Researcher: A glycine, with no side chain to offer, sits in a short helix beside strands rich in valine and isoleucine. That is our site on a bacterial CheW-like domain-containing protein, and the binder is a helical minibinder of 76 residues.

The target sequence is: MAETTGTSTTKINSYLTFKLGEEEFAAHVGKVLNILEMTKITDVPRAPEYMKGVINLRGSVLPVVDTRIKFGMTPTEFTPNTCIVVMDIDLEGESVHVGALVDSVQAVIEIDDDKILPPPSLGTRYRSEFIVGVANVNDTFIMLLNMDEVFSTDEIVDLHERTVESTMDGTAPAAE

The starting binder is: GSEFEEFDEDFDEEAYEEMLEEMEEALEEYADRDPEQARILYRAIYIIRNLREGGRLEIARQFFEIVRRAIEELLQ

Here is the predicted structure of the unmutated complex.
Amino acid sequence: MAETTGTSTTKINSYLTFKLGEEEFAAHVGKVLNILEMTKITDVPRAPEYMKGVINLRGSVLPVVDTRIKFGMTPTEFTPNTCIVVMDIDLEGESVHVGALVDSVQAVIEIDDDKILPPPSLGTRYRSEFIVGVANVNDTFIMLLNMDEVFSTDEIVDLHERTVESTMDGTAPAAE
Amino acid sequence: GSEFEEFDEDFDEEAYEEMLEEMEEALEEYADRDPEQARILYRAIYIIRNLREGGRLEIARQFFEIVRRAIEELLQ
Repeated sequence: MAETTGTSTTKINSYLTFKLGEEEFAAHVGKVLNILEMTKITDVPRAPEYMKGVINLRGSVLPVVDTRIKFGMTPTEFTPNTCIVVMDIDLEGESVHVGALVDSVQAVIEIDDDKILPPPSLGTRYRSEFIVGVANVNDTFIMLLNMDEVFSTDEIVDLHERTVESTMDGTAPAAE
Repeated sequence: GSEFEEFDEDFDEEAYEEMLEEMEEALEEYADRDPEQARILYRAIYIIRNLREGGRLEIARQFFEIVRRAIEELLQ
């Protein structure tokens, strides 16, 4: 049997780092579709606490989640640094787009796989299914997230259904 | 040294866009070999354009350097 060399010099090990509160997190750049300035977010009636609402993204409606609330933090306070990071979530082979509020985007960095430490025990909010690992960059620990694991399948389906319903009910944001 | 200021804030927007277009063309040649990596890099180029339009030039510069290095390795 032929052995395939598993090393690829073209493999991307780059991460977007961002802050939620005082903590620094990262997502693989392959999961990032866009980074948006804050814009008007339209409330969705009876949405879960972590669903901030929806926005119009070039004629398409995108659900926006308050990532801090999802992690058990206080709700996001908007500043000039606040961004919406558009994430590509894999839902059983389908691509679903979610805008994640972050307090600020920090950097794009490369992290070699052999530099990723196992996730530390930080309580329930940083369990292994959310946190792939930890990197120490310039004496700052950065929590590497698997965005596909942050929301359950049911939560993603619910977000998507509410987004579609907002479009049909006339609550969708004005086109930009 | 040389090349040390390749991504300068004073860089002409037109020349910058030409470089992004050259990167996209290079990725088109590579896409058949590694479609997943090509998709990631195309996405990064799209993000670079949006970040620059929105005025977040430092983050755009960091994305640009990652894409540039990755493409140079692919073309070896």

Modeller: The glycine is target G30, and the binder faces the site with its second and third helices. Every structure and outcome here is computed, not measured. Each mutant is built on the best design so far, the incumbent, and compared with it.

Researcher: Does I59→M enhance the binder's hold on the target?

Modeller: No, predicted binding falls. Binder I59, in the third helix, rests against target V105 and A107. Methionine is also nonpolar, but its longer, flexible chain may fit that strand less well. The mutant has no reliable pose to confirm this.

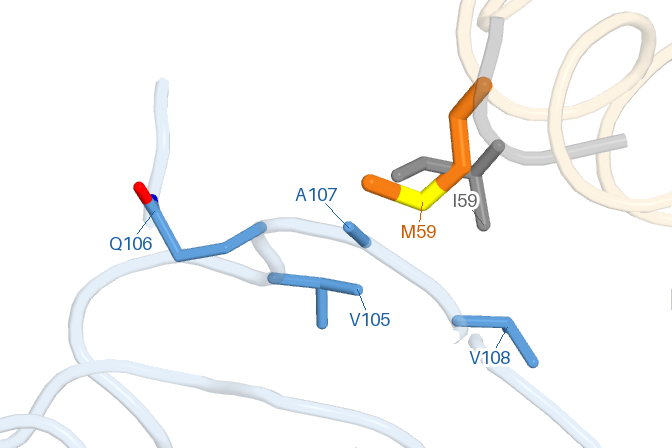
I59→M beside target V105, Q106, A107 and V108, with the old side chain gray, the new one orange and the target's residues blue. Throughout, dashed lines are the polar contacts of just the one model drawn; the text goes by what most predictions agree on, which may be fewer bonds.

Researcher: Is Q62→N something I'd regret ordering?

Modeller: Probably; modelled binding gets worse. Binder Q62 lies against target A107 and V108 and hydrogen bonds to the V108 backbone. Asparagine keeps the amide but is a carbon shorter, so it may not reach. That is an inference, since the mutant's placement is uncertain.

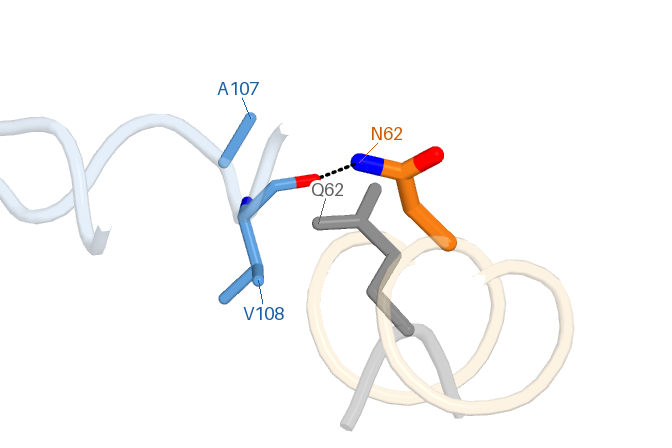
Q62→N beside target A107 and V108.

Researcher: Does R56→Q + I66→P reduce affinity?

Modeller: Yes, predicted affinity decreases. Binder R56, in a loop, forms a salt bridge with target E37, while I66 in the third helix touches target S14 and V108. Glutamine removes the charge and proline tends to break helices. No trustworthy pose emerges, and either could be responsible.

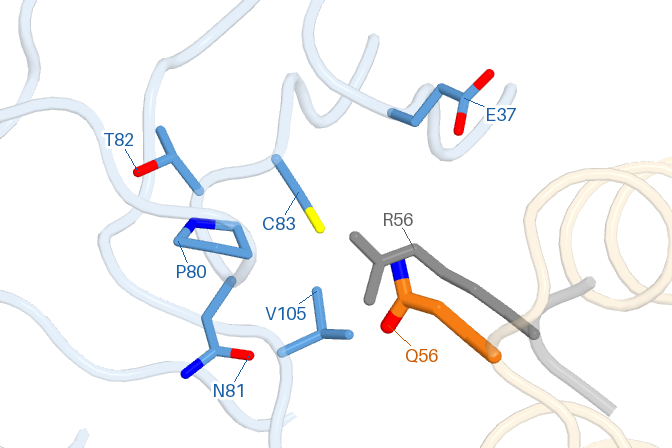
R56→Q with target E37, N81, C83 and V105.

Researcher: Does F63→I + I66→V enhance binding?

Modeller: No, it is predicted to weaken it. The ring of binder F63 covers target V29 and V108, and I66 shares V108. Shrinking both may leave this nonpolar patch underfilled, but the model cannot place the mutant with confidence or separate the replacements.

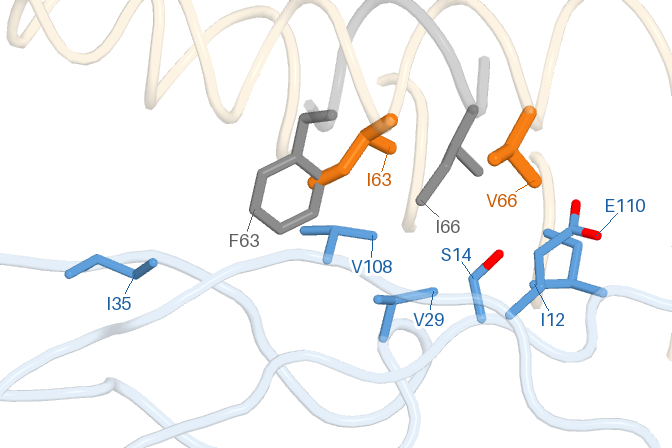
F63→I + I66→V near target S14, V29, I35 and V108.

Researcher: Would I regret ordering N50→H + Q62→M?

Modeller: Probably; computed binding is worse. Binder N50, in the second helix, hydrogen bonds to target N34. Histidine changes that geometry, and methionine cannot make Q62's bond to the target backbone. With no dependable pose, I can only suspect the loss of these polar links. The starting design is still the incumbent.

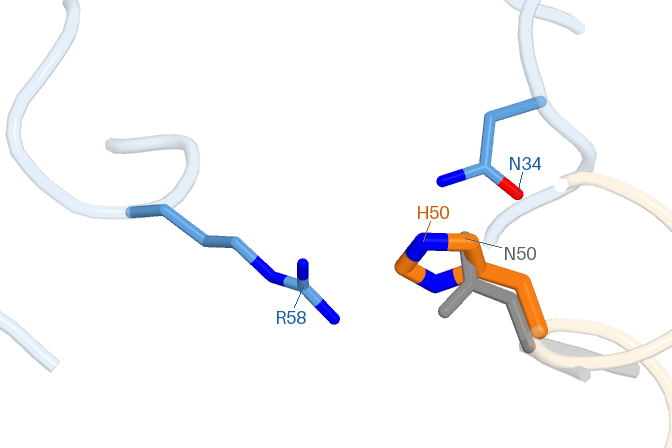
N50→H near target N34 and R58, with the mutant overlaid on the earlier design's pose.

Researcher: Does Y46→H + I59→L reduce affinity?

Modeller: No, predicted affinity rises a great deal, and this becomes the incumbent. Binder position 46 only grazes target L33 and N34 before and after, and L59 meets target V105 and A107 as isoleucine does. The differences lie elsewhere: binder F63 now also reaches target L16 and I35, and binder R43 settles against target D88, its salt-bridge partner. Binder R56 loses its bridge to target E37. Leucine suits helices and may seat the binder better, but neither replacement can take the credit alone.

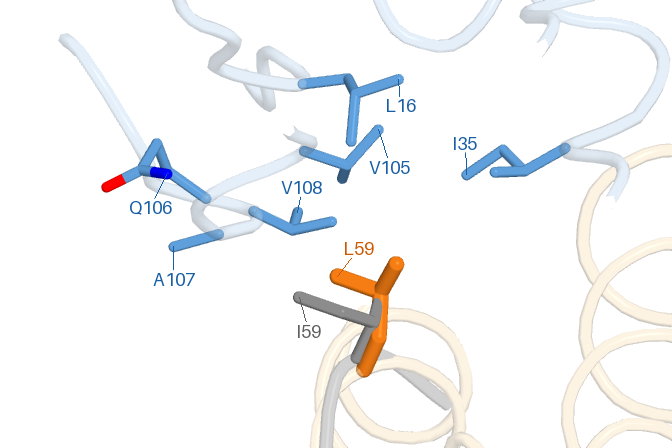
I59→L among target L16, I35, V105 and A107.

Researcher: Does Q37→R + R43→Q + L59→S enhance binding?

Modeller: No, predicted binding drops sharply, with no credible pose. In the incumbent's second helix, Q37 touches target K11 and I12, while R43 hydrogen bonds to the target G30 backbone and pairs with D88. The mutant puts a positive charge near a lysine, removes the salt bridge and swaps L59's nonpolar bulk for a small hydroxyl side chain. Any of these could hurt.

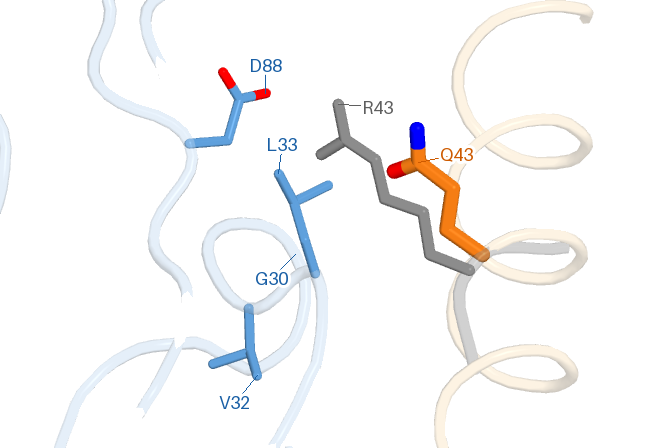
R43→Q near target G30, V32, L33 and D88, with the mutant overlaid on the earlier design's pose.

Researcher: Is I66→V on its own something I'd regret?

Modeller: No, modelled binding improves, so V66 joins the incumbent. Binder I66 touches target S14, V29 and V108, whereas valine keeps only S14. Lost contacts don't explain a gain, though the smaller side chain may relieve crowding. This also points suspicion at F63→I in the earlier pair, although the background differs.

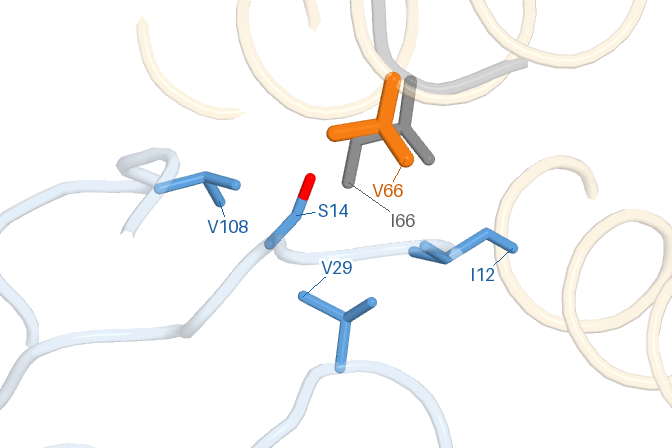
I66→V near target I12, S14, V29 and V108.

Researcher: Does A38→S + E72→K reduce affinity?

Modeller: No, affinity is predicted to increase, and both are carried forward. Binder positions 38 and 72, in the second and third helices, make no lasting contact with the target in either form, and binder L51 slips off target I35. The charge reversal might help this acidic binder, but the contacts don't account for the result.

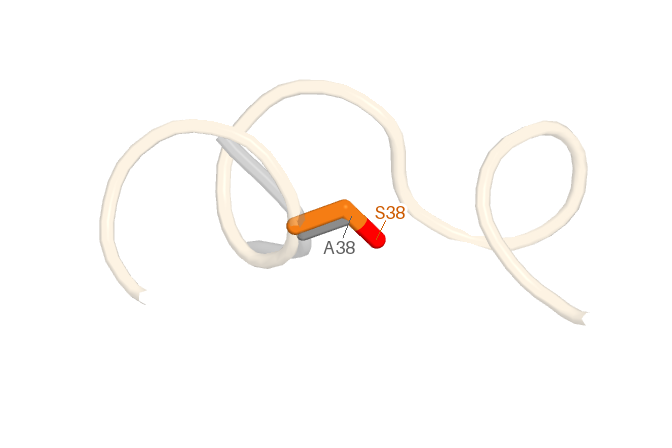
A38→S, with no target residue near enough to be drawn.

Researcher: Does A44→F enhance binding?

Modeller: No, computed binding is far weaker. Binder A44, in the second helix, has no steady target partner. Phenylalanine reaches target V29, and binder L51 returns to target I35, but neighbouring R43 loses its packing and salt bridge with target D88. The ring may shift the helix at that pairing's expense.

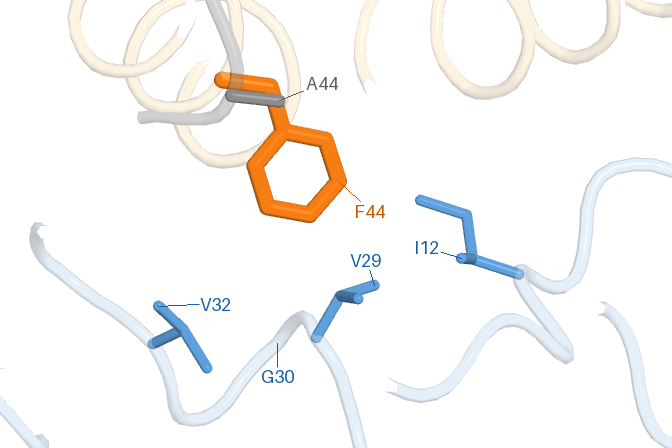
A44→F near target I12, V29, G30 and V32.

Researcher: Would I regret I40→L?

Modeller: Probably; predicted binding gets much worse. Binder I40, in the second helix, lies against target I12 and G30, and so does leucine. The contacts don't explain the drop. Moving the side chain's branch may alter the fit in these particular surroundings.

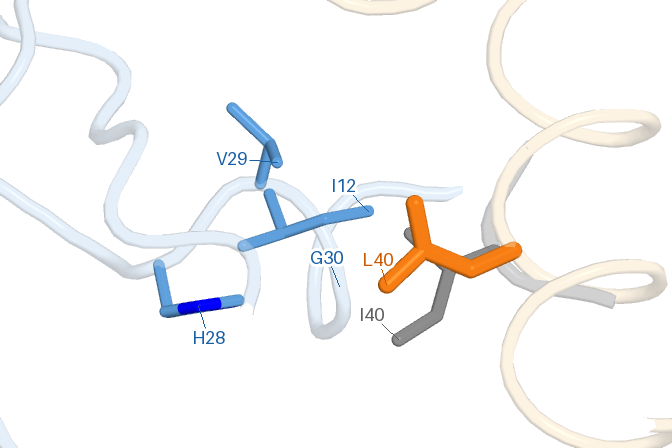
I40→L beside target I12, H28, V29 and G30.

Researcher: Does E3→N + A44→F + G54→Q reduce affinity?

Modeller: No, modelled affinity holds about steady, and the incumbent stays. Binder position 3 remains out of contact. F44 again meets target V29, but this time the D88 bridge survives, while binder I40 and L41 leave target I12, and I40 leaves G30 too. Binder G54 hardly reaches target E37, whereas Q54 rests on it and hydrogen bonds to the target I35 backbone. Binder L51 also regains I35. These gains may offset the ring's cost.

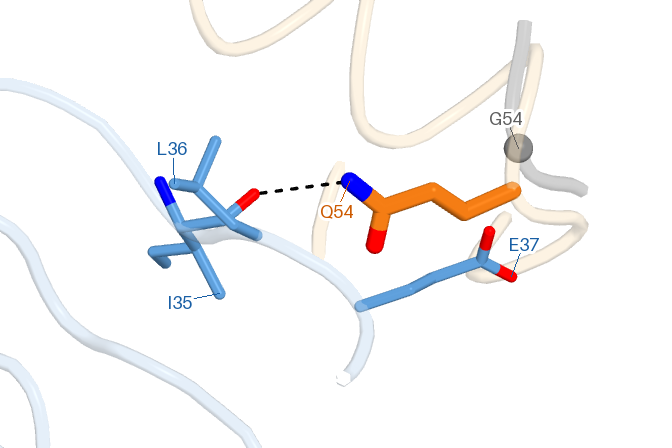
G54→Q beside target I35, L36 and E37.

Researcher: Does G54→F enhance binding?

Modeller: No, predicted binding is essentially unaltered, so it is not kept. At this end of the second helix, the ring lies against target L36 and E37, and binder L51 recovers target I35. There is room for bulk here, but bulk alone seems to earn little. Unlike glutamine, phenylalanine offers the backbone no side-chain hydrogen bond.

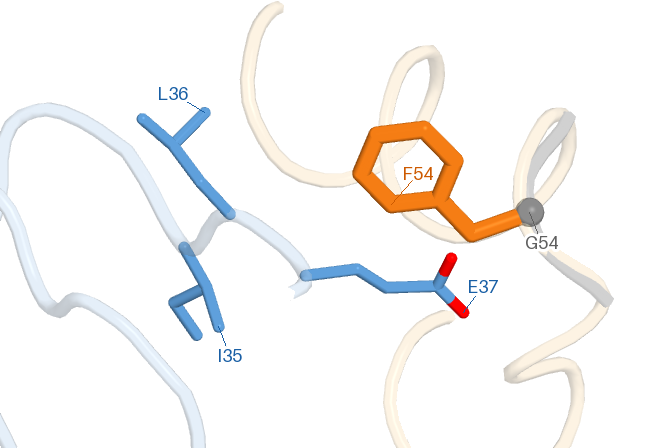
G54→F beside target I35, L36 and E37.

Researcher: Is F63→A something I'd regret?

Modeller: Probably; computed binding is far worse. Binder F63 spans target L16, V29, I35 and V108, and alanine retains only V108. The neighbours rearrange: binder I47 trades target L33 and N34 for V29, and binder Q62 leaves target A107. New contacts from binder Q37 to the target I12 backbone and from binder I40 to target H28 don't compensate. I infer that the ring fills the nonpolar centre and steadies both helices.

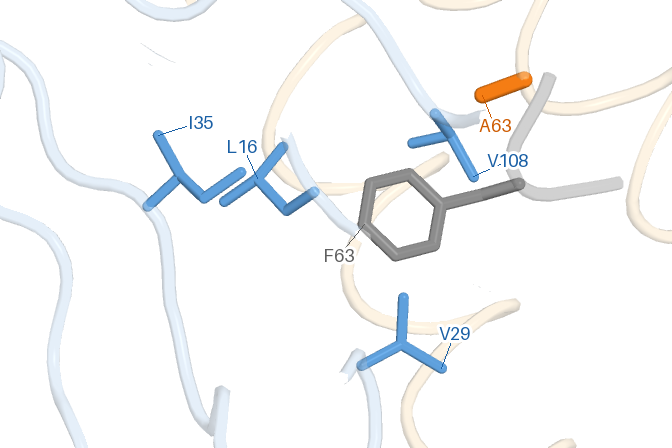
F63→A among target L16, V29, I35 and V108.

Researcher: Does Q37→L + I40→L + G54→Q reduce affinity?

Modeller: No, predicted affinity increases, making this the incumbent. Binder L37 keeps glutamine's contact with target I12 and adds T10, which binder E73 now touches too. L40 stays on target G30 but leaves I12, as does binder L41. Q54 again bonds to the target I35 backbone and rests on E37, and binder L51 returns to I35. Binder R43 packs less against target D88 but keeps the salt bridge. Since I40→L alone fares so badly, its companions presumably accommodate or outweigh it, though I can't say which matters more.

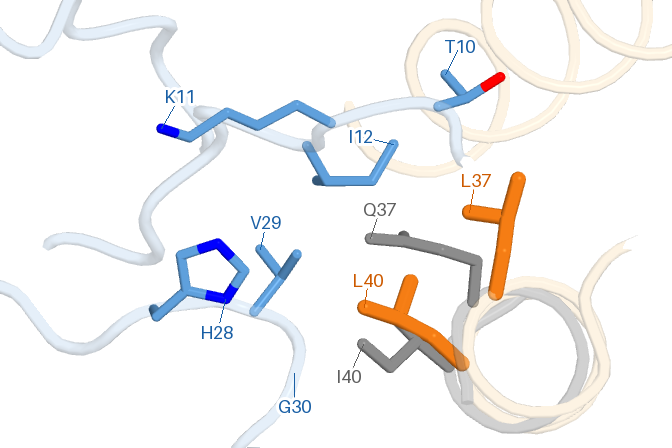
Q37→L + I40→L near target T10, I12, H28 and G30.

Researcher: Does L59→Q enhance binding?

Modeller: No, modelled binding declines and the incumbent stays. Binder Q59 gains a hydrogen bond to the target Q106 backbone but gives up leucine's packing on V105 and A107. That looks like a poor exchange on a nonpolar surface. Given the methionine result, shape probably matters here as well as polarity.

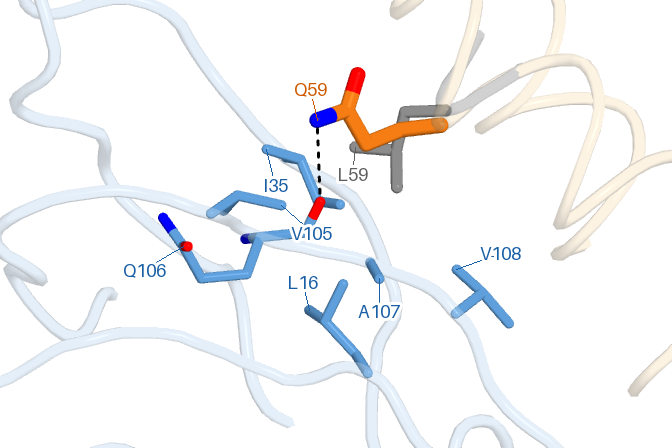
L59→Q near target V105, Q106, A107 and V108.

Researcher: Would I regret D34→T + L40→S + R69→F?

Modeller: Probably; predicted binding is much worse, with no convincing pose. Binder D34, in a loop, merely brushes target S8 and T9. L40 covers target G30, and R69 in the third helix forms a salt bridge with target E110. Serine offers little cover and phenylalanine has no charge, so those are the likelier culprits, though neither is isolated.

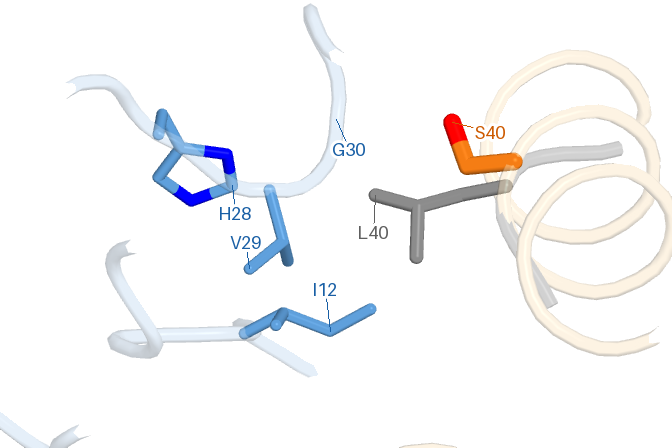
L40→S beside target I12, H28, V29 and G30.

Researcher: Which design comes out best overall?

Modeller: The one carrying Q37→L + A38→S + I40→L + Y46→H + G54→Q + I59→L + I66→V + E72→K. Its interface is modelled with confidence, and it is predicted to bind far better than the start.

Its sequence is: GSEFEEFDEDFDEEAYEEMLEEMEEALEEYADRDPELSRLLYRAIHIIRNLREQGRLELARQFFEVVRRAIKELLQ

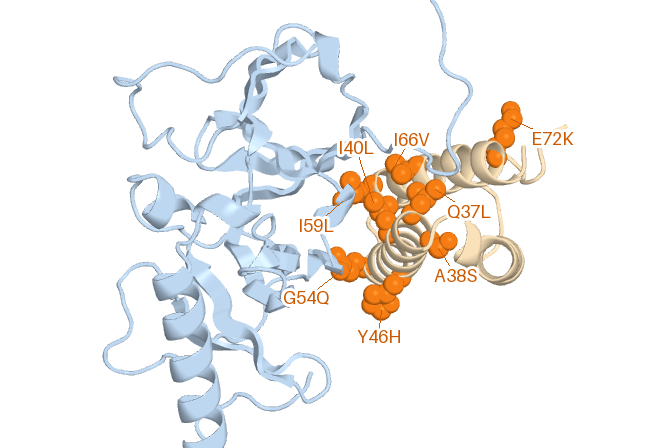
The whole final complex, with the target pale blue, the binder pale orange and the side chains that differ from the start as orange spheres.

Researcher: So what does this target want from a binder?

Modeller: The predictions favor a well-fitted nonpolar centre: phenylalanine at binder 63 over target V29, I35 and V108, leucine at 59 against target V105 and A107, and valine at 66 by target S14. Along the second helix, the best design lays L37 on target T10 and I12, L40 on G30, I47 on V32, L33 and N34, and L51 on I35.

Around that, they favor polar side chains with enough reach. Binder Q62 bonds to the target V108 backbone, N50 to target N34, and Q54 to the target I35 backbone. Binder R43 pairs with target D88 and the G30 backbone, and R69 with target E110. Apart from Q62, the evidence for these comes from combined replacements.

They argue against shrinking binder 63, shortening 62, putting methionine or a polar residue at 59, adding a ring at 44, or making I40→L by itself. Extra contact is no guarantee of a better prediction, and a replacement has to be judged with its neighbours.